# Fitting a nanobody to an acyl-CoA thioesterase

A tyrosine on one strand of the target offers a binder both an aromatic ring to lean against and a backbone to pair with. The target is an acyl-CoA thioesterase from an uncultured Pseudoteredinibacter species, and the binder is a nanobody of 124 residues. All structures and binding effects described here are computed, and none is measured.

Target sequence: MHQIPILPRSSETNSGGHIGATALSVWFEEGCQAFIVHILPGFDFNYFMARTEQNFLREIFHGTEVSVRNYVHKIGNSSVSIGHQVWQNDQLCSEAISVVVYVSRESNKPAPLPDFVRETLQKHLKPEESDN

Starting nanobody: QVQLQESGGGLVQAGGSLRLSCATSTHLNSIIFVAWFRQAPGKEREFVAVLYLLTGYTDYANSVKNRFTISRDNAKNTVYLQMNSLKPEDTAVYYCAAKTPSPIEGREVYRYNWGQGTQVTVSS

Modelled complex:
């Protein structure tokens, strides 16, 4: 599973002393971008964010590295749902889904995923029983 | 629309170093990431390095790990690629690319913006 390391900063903590939802949203966006670059290097994958969903399962604290893990959740006609997990100290702390809509550079409008893009995304679907 | 200008390419002996620059027309804080790609004659464009400007996360292609370093200078709106221990197989046109939000037809679209490229030639 693709992952990126992030070191949570004290400036990202809320008044309760743990990482807030705003910081998590930033990490998911970076995870989404990093994942797309990783699986489709050099391809102009232009997109807009259509929807996000986030679940907060455990508190996340600054000073200890997190792993943001990324996978393909669902493949639509013009859209891709990218799944995210945030792990700290070998515990799942948060999950998210980012739904992105592919935009053609030629038309500047939503367009069907090109065949080679769809094929690549299919290789990165999360196995239903896969755990890290 | 963000414009990118590469510079610093040239001819260098194997084992030498070069520093590429990618100057952006906007403040780096408005950019999601800057990445370097390269394309050798007859080959597809390949990923080299990326810098995510909000968190500072970097990643590198395996072929350049520990030899290349991506960095930034916010005051100059510039991202650098320091290339050390150059090999003949590093010969290519190097492109910088930035991903930025752009308003297109009522949506915020995250689009690539590409520079024109700079030639790097490593002789043996």
């Amino acid at each position: 599973m693709h992952q990126i390391p992030i070191l949570p900063r004290s400036s990202e903590t809320n008044s309760g002393g743990h990482i807030g939802a705003t910081a998590l949203s930033v990490w998911f966006e970076e995870g989404c971008q990093a994942f797309i670059v990783h699986i489709l290097p050099g391809f102009d994958f232009n997109y807009f964010m259509a929807r996000t969903e986030q679940n907060f399962l455990r508190e996340i604290f600054h000073g200890t590295e997190v792993s943001v893990r990324n996978y393909v959740h669902k493949i639509g006609n013009s859209s891709v749902s990218i799944g995210h997990q945030v792990w700290q100290n070998d515990q799942l702390c948060s999950e998210a889904i980012s739904v992105v809509v592919y935009v053609s550079r030629e038309s500047n409008k939503p367009a069907p995923l090109p065949d080679f893009v769809r094929e690549t995304l299919q290789k990165h679907l999360k196995p239903e029983e896969s755990d890290n | 629309q963000v414009q990118l200008q590469e510079s610093g390419g040239g001819l260098v002996q194997a084992g030498g170093s070069l520093r590429l620059s990618c100057a952006t027309s906007t403040h780096l804080n408005s950019i999601i990431f800057v990445a370097w790609f390269r394309q050798a004659p007859g080959k597809e464009r390949e990923f080299v390095a990326v810098l995510y400007l909000l968190t500072g996360y970097t990643d590198y292609a395996n072929s350049v790990k520990n030899r290349f370093t991506i960095s930034r200078d916010n005051a100059k709106n510039t991202v650098y690629l320091q290339m050390n221990s150059l090999k003949p197989e590093d010969t290519a046109v190097y492109y910088c690319a930035a991903k930025t939000p752009s308003p297109i037809e009522g949506r915020e679209v995250y689009r690539y913006n590409w520079g024109q490229g700079t030639q790097v030639t490593v002789s043996s």

Numbering runs sequentially along each chain, without an antibody numbering scheme. The tyrosine is target Tyr47, and the nanobody's CDR3 loop lies along it and its neighbours Asp44 to Phe48. CDR1 and CDR2 face a target helix carrying Glu30, Gln33, Ala34 and Val37. Every substitution is made in the nanobody, and each design is compared with the best design so far.

## 1. R107E/R111I

What happens when CDR3 trades two arginines for a glutamate and an isoleucine?

Prediction: The design comes out far behind the starting nanobody, which stays in place. Binder Arg107 originally rests on target Phe48, while Arg111 touches target Asn46 and hydrogen-bonds to Asn108, despite the nearby positive charge of Arg105. The variant has no reliable placement, so neither substitution can be singled out.

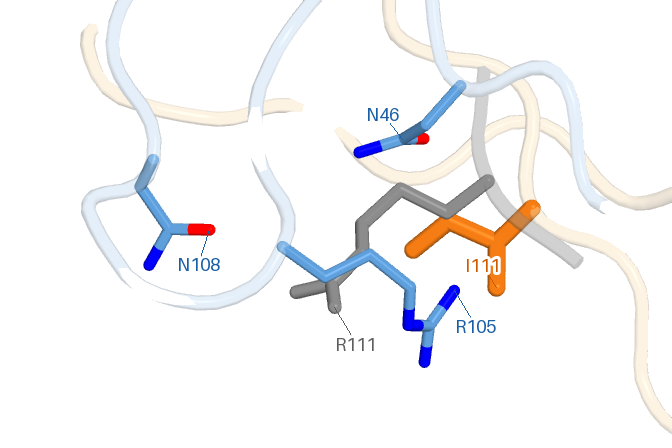
R111I near target Asn46, Arg105 and Asn108, with the old side chain gray, the new one orange and target residues blue. Only one of the repeated predictions is pictured each time, with dashes for its possible hydrogen bonds; the text follows the consensus of the predictions, so the two can differ.

## 2. Y57R/V109L

How does an arginine in CDR2 fare alongside a larger aliphatic residue in CDR3?

Prediction: The pair is beneficial and becomes the best design so far. Binder Arg57 keeps the tyrosine's contact with target Ile4 and Pro5 and adds a salt bridge to Glu30. Leu109 sits against target Phe48 and Val103, as valine did, but loses Tyr47. Some hydrogen bonds elsewhere also go. The salt bridge could contribute, though the two effects are not separated.

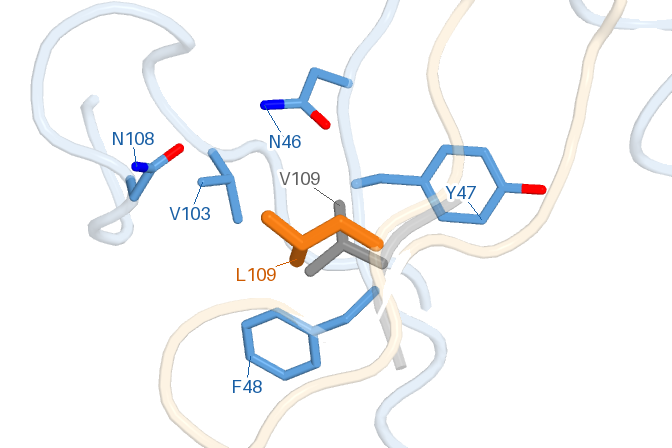
V109L among target Asn46, Tyr47, Phe48, Val103 and Asn108.

## 3. F33Y/Y52F/Y112N

Suppose CDR1 gains a hydroxyl, CDR2 loses one, and a CDR3 ring becomes a small amide?

Prediction: This design is more likely to bind, by the model, and all three substitutions carry forward. Binder Tyr33 still covers target Gln33 and Val37, and Phe52 lies across Glu30, Gln33 and Ala34. Where Tyr112 leaned on target Asp44, Asn112 offers it a side-chain hydrogen bond. Binder Leu109 also reaches target Tyr47, and Trp114 regains its bond to Asp44. Rings on the helix and an amide at the polar loop seem to suit the surface, but the credit is shared.

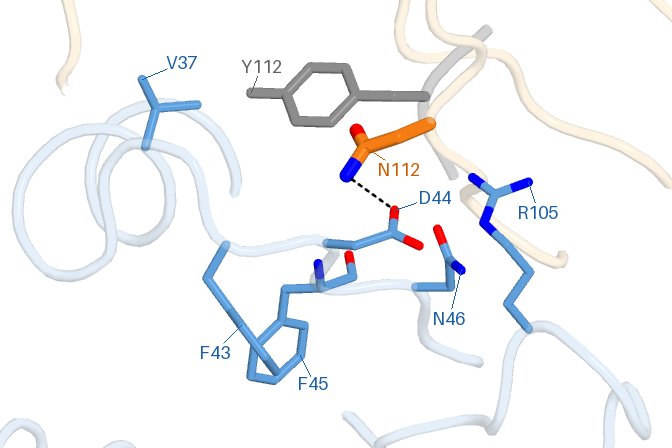
Y112N beside target Asp44, Phe45, Asn46 and Arg105.

## 4. T55M

Does it matter if a short polar residue in CDR2 becomes long and hydrophobic?

Prediction: The substitution is neutral, and threonine stays. Binder Thr55 hydrogen-bonds to target Glu30. Methionine gives up that bond but still touches Glu30 and extends to Ile6 and Trp27. The added nonpolar contact may roughly repay the lost bond.

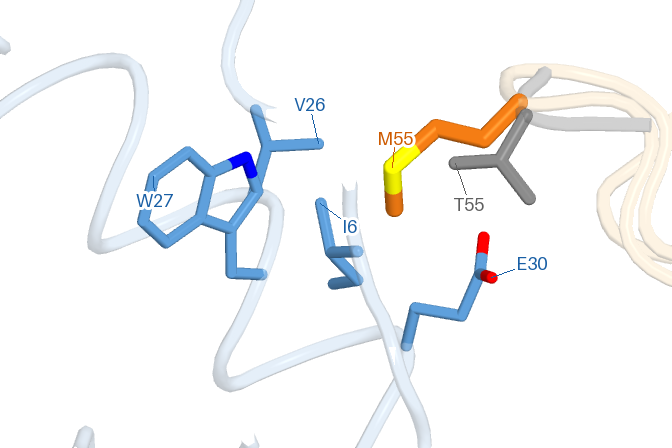
T55M near target Ile6, Val26, Trp27 and Glu30.

## 5. R57V

What if the CDR2 arginine at 57 becomes a small, uncharged valine?

Prediction: The design comes out about level, so arginine is retained. The salt bridge to target Glu30 disappears, Val57 settles against target Ile6, and binder Asp59 takes over the contact with Ile4. The bridge therefore looks dispensable, which cautions against crediting it with the gain in design 2.

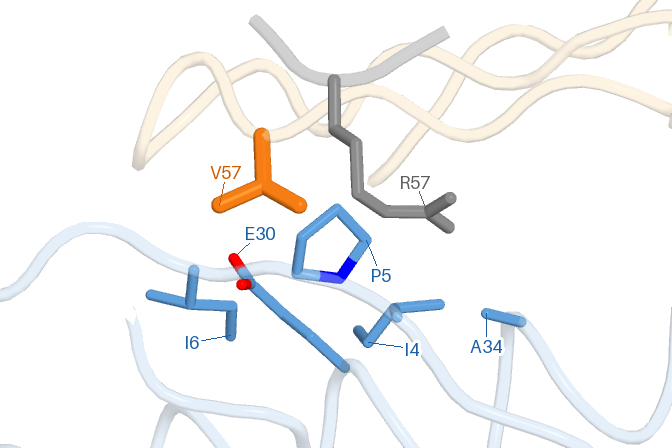
R57V near target Ile4, Pro5, Ile6, Glu30 and Ala34.

## 6. F52D/L54I

How does CDR2 respond to an aspartate at 52 and an isoleucine at 54?

Prediction: The pair is strongly deleterious and is dropped. Binder Phe52 covers target Glu30, Gln33 and Ala34, and Leu54 touches Val26, but the model cannot place the variant with confidence. Aspartate would remove a broad ring and bring negative charge close to Glu30. That is a plausible cause, although isoleucine's different branching may also matter.

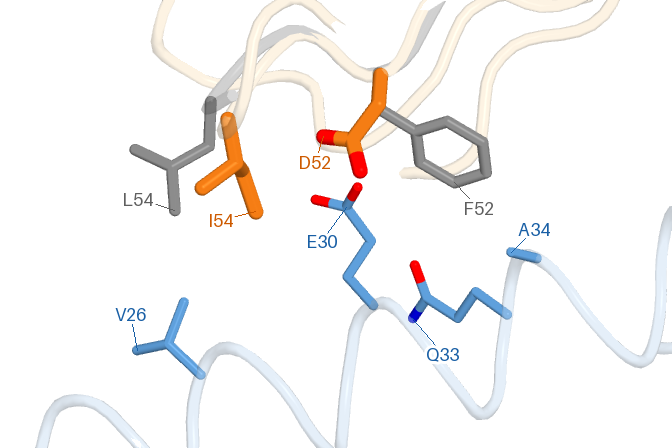
F52D/L54I laid onto the earlier design's pose, with target Val26, Glu30, Gln33 and Ala34.

## 7. F52N/N112M/N113W

What about an uncharged amide at 52, with methionine and tryptophan in CDR3?

Prediction: The design falls far behind and is set aside. No dependable pose emerges. The substitutions remove binder Phe52 from the helix and the Asn112 amide from target Asp44, while adding bulk at 113, which has no consistent target contact beforehand. Any of them could be responsible.

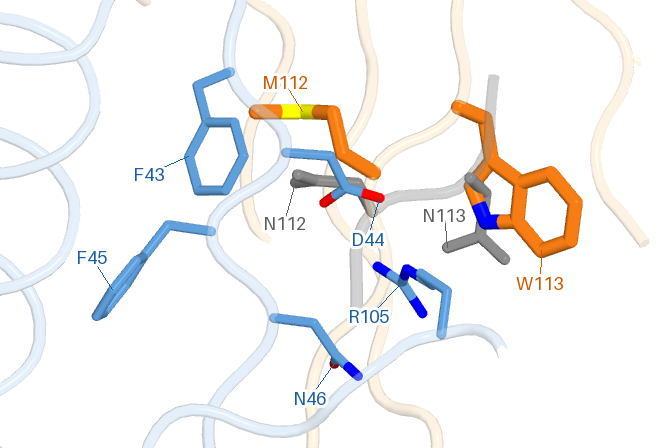
N112M/N113W near target Phe43, Asp44, Phe45, Asn46 and Arg105.

## 8. K99Q

What follows when the lysine at the base of CDR3 becomes glutamine?

Prediction: Glutamine comes out ahead, giving a new best design so far. Binder Lys99 hydrogen-bonds to the backbone of target Phe45, whereas Gln99 bonds to target Gln33. Binder Asn112 takes up the Phe45 backbone and releases Asp44. This lone substitution earns the credit, perhaps because a neutral amide, able to donate and accept hydrogen bonds, costs less to bury than a charge.

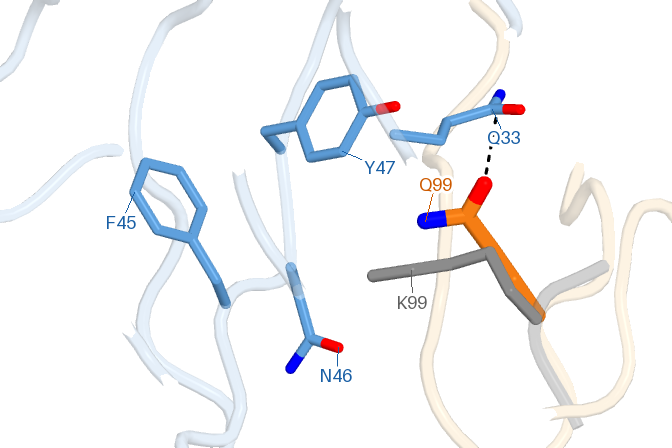
K99Q among target Gln33, Phe45, Asn46 and Tyr47.

## 9. Y110R

How does arginine compare with the CDR3 tyrosine at 110?

Prediction: The swap is neutral, and tyrosine remains. Both residues lie against target Tyr47 and pair with its backbone, and the tyrosine's hydrogen bond to target Glu29 becomes a salt bridge. Binder Leu54 and Leu109 lose contact with target Val26 and Phe48, respectively, while framework Arg45 reaches Pro41. A long side chain with a hydrogen-bond donor at its tip seems to serve in either form.

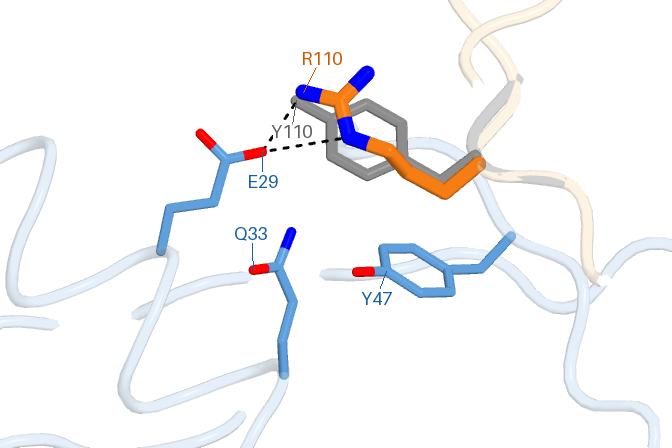
Y110R with target Glu29, Gln33 and Tyr47.

## 10. F52N/Y110L

Suppose the rings at 52 in CDR2 and 110 in CDR3 give way to asparagine and leucine?

Prediction: The design is much less likely to bind, by the model, and is not kept. Neither new residue holds a consistent contact, so the helix loses binder Phe52, and target Glu29 and Tyr47 lose Tyr110. Neighbouring CDR2 contacts with target Leu7, Arg9 and Val26 also vanish. Every design lacking a ring at 52 has fared poorly, though always with other substitutions present.

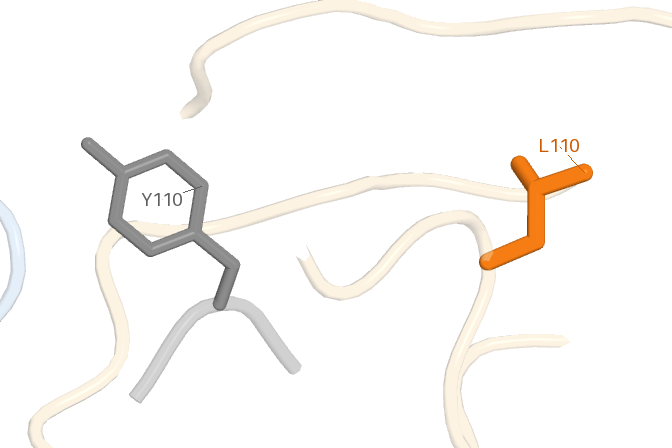
Y110L, with the old binder laid onto the new pose.

## 11. Y33A/R107K/R111E

What is the effect of alanine in CDR1, with lysine and glutamate in CDR3?

Prediction: Together they are strongly deleterious, and none carries forward. Binder Lys107 preserves the contact with target Phe48, and Glu111 replaces the like-charge encounter with Arg105 by a salt bridge, while giving up the bond to Asn108. Ala33, however, only grazes target Gln33 and leaves Val37. The missing ring may outweigh the improved charge pairing, but glutamate could carry its own cost.

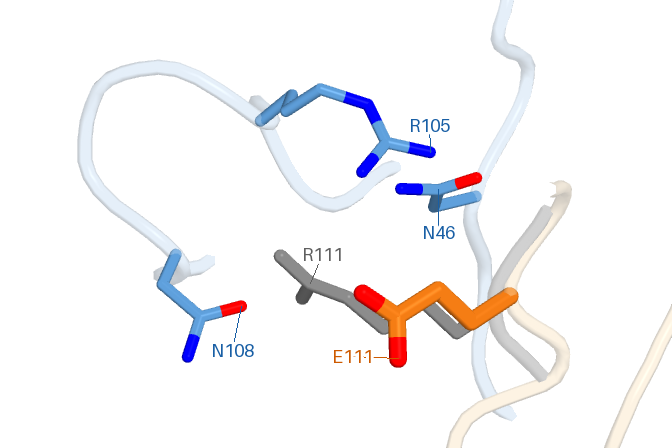
R111E near target Asn46, Arg105 and Asn108.

## 12. R57I/N112M

How do hydrophobic residues fare at 57 in CDR2 and 112 in CDR3?

Prediction: This design comes out far behind and is discarded. In the best design so far, binder Arg57 now bonds to the target Leu7 backbone and forms a salt bridge with Glu12. Isoleucine keeps only its contact with Ile6. Met112 retains the binder's backbone bonds but loses the amide's bonds to target Phe45 and Asn46. Since valine is tolerated at 57, methionine is the likelier culprit, although that earlier test used a different background.

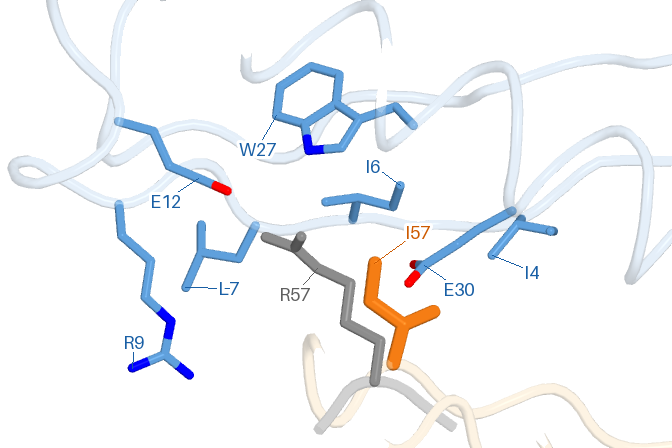
R57I near target Ile6, Leu7, Arg9, Glu12 and Glu30.

## 13. Q99N

What does shortening the CDR3 glutamine by one carbon do?

Prediction: Asparagine is strongly deleterious, so glutamine stays. Binder Asn99 still hydrogen-bonds to target Gln33, and that contact alone cannot explain the result. Elsewhere, binder Arg57 returns to target Glu30, while framework Phe37 loses target Val37 and Pro41, and framework Phe47 loses His38. Perhaps the shorter side chain keeps its bond only by shifting the whole nanobody.

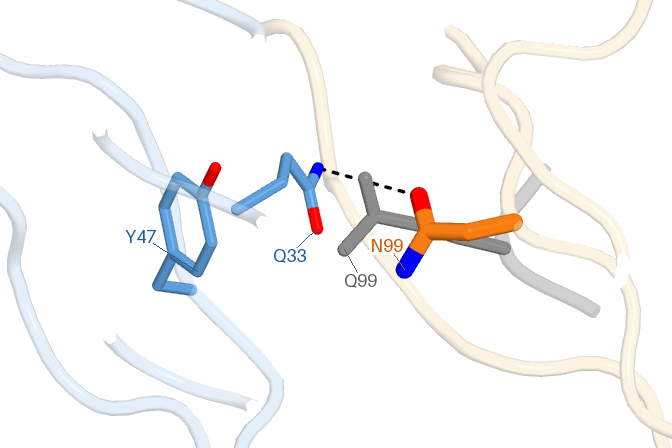
Q99N with target Gln33 and Tyr47.

## 14. Y33N/Y110D

What if tyrosines in CDR1 and CDR3 become asparagine and aspartate?

Prediction: Binding is far less likely, by the model, and both tyrosines are retained. The variant finds no convincing pose. Binder Asn33 would offer less surface to target Gln33 and Val37, and Asp110 would replace a donor to target Glu29 with a like charge. Either or both could account for the drop.

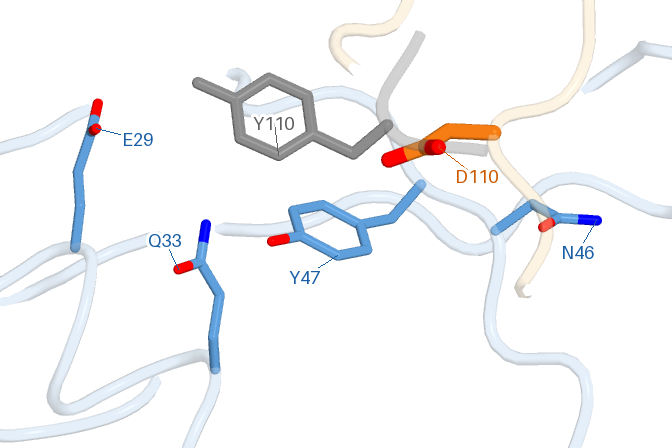
Y110D laid onto the earlier design's pose, with target Glu29, Gln33, Asn46 and Tyr47.

## 15. Y33R/L54Y/Y110F

How do arginine in CDR1, tyrosine in CDR2 and phenylalanine in CDR3 work together?

Prediction: The combination comes out far behind and is not adopted. Binder Arg33 hydrogen-bonds to target Gln33 but abandons Val37. Tyr54 keeps target Val26 and adds a bond to Glu12. Phe110 still pairs with target Tyr47 and reaches Met49, but has no hydroxyl for Glu29. The new contacts apparently fail to offset what is lost at 33, at 110, or both.

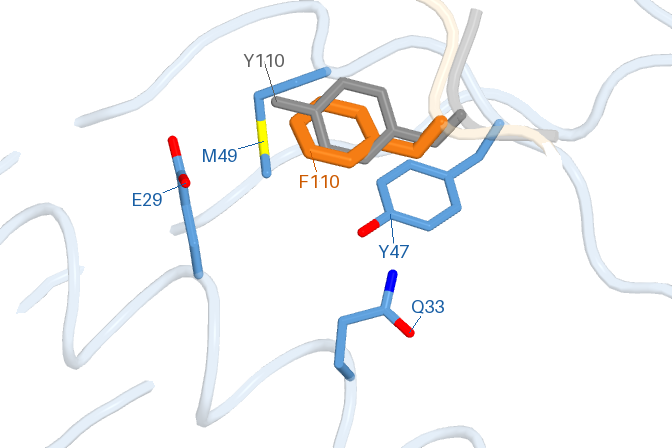
Y110F among target Glu29, Gln33, Tyr47 and Met49.

## What this target asks of a binder

The best overall is design 8, which carries F33Y/Y52F/Y57R/K99Q/V109L/Y112N. It comes out far ahead of the starting nanobody in the prediction, with a confidently modelled interface.

Final nanobody: QVQLQESGGGLVQAGGSLRLSCATSTHLNSIIYVAWFRQAPGKEREFVAVLFLLTGRTDYANSVKNRFTISRDNAKNTVYLQMNSLKPEDTAVYYCAAQTPSPIEGRELYRNNWGQGTQVTVSS

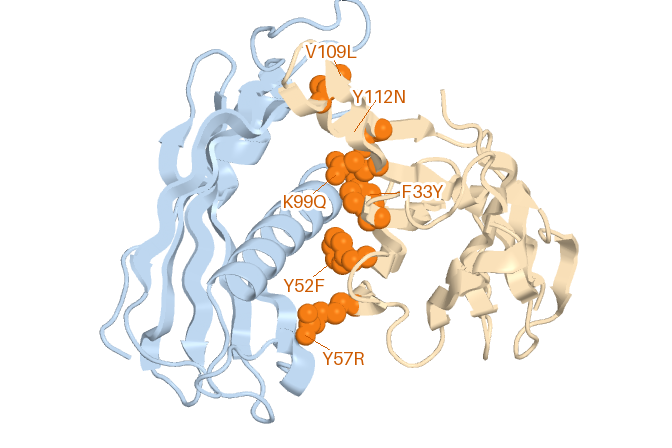
The final complex, with the target pale blue, the binder pale orange and side chains that differ from the start shown as orange spheres.

Against the target helix from Glu30 to Val37, the predictions favor aromatic rings at binder 33 and 52, supported by framework Phe37 and Phe47. The clearest single preference is glutamine at binder 99, facing target Gln33: lysine does less well and asparagine far worse.

Along the target strand, they favor leucine at binder 109 against Phe48 and Val103, and tyrosine or arginine at 110, pairing with Tyr47 and reaching Glu29. Asparagine at binder 112 suits the polar groups of target Phe45 and Asn46. Binder positions 55 and 57 are more forgiving, accepting methionine and valine, respectively.

The predictions argue against losing the rings at binder 33 or 52, placing acids near target Glu29 or Glu30, putting methionine at binder 112, and replacing both Arg107 and Arg111. These warnings all come from combined substitutions, so they are less certain than the one against shortening Gln99.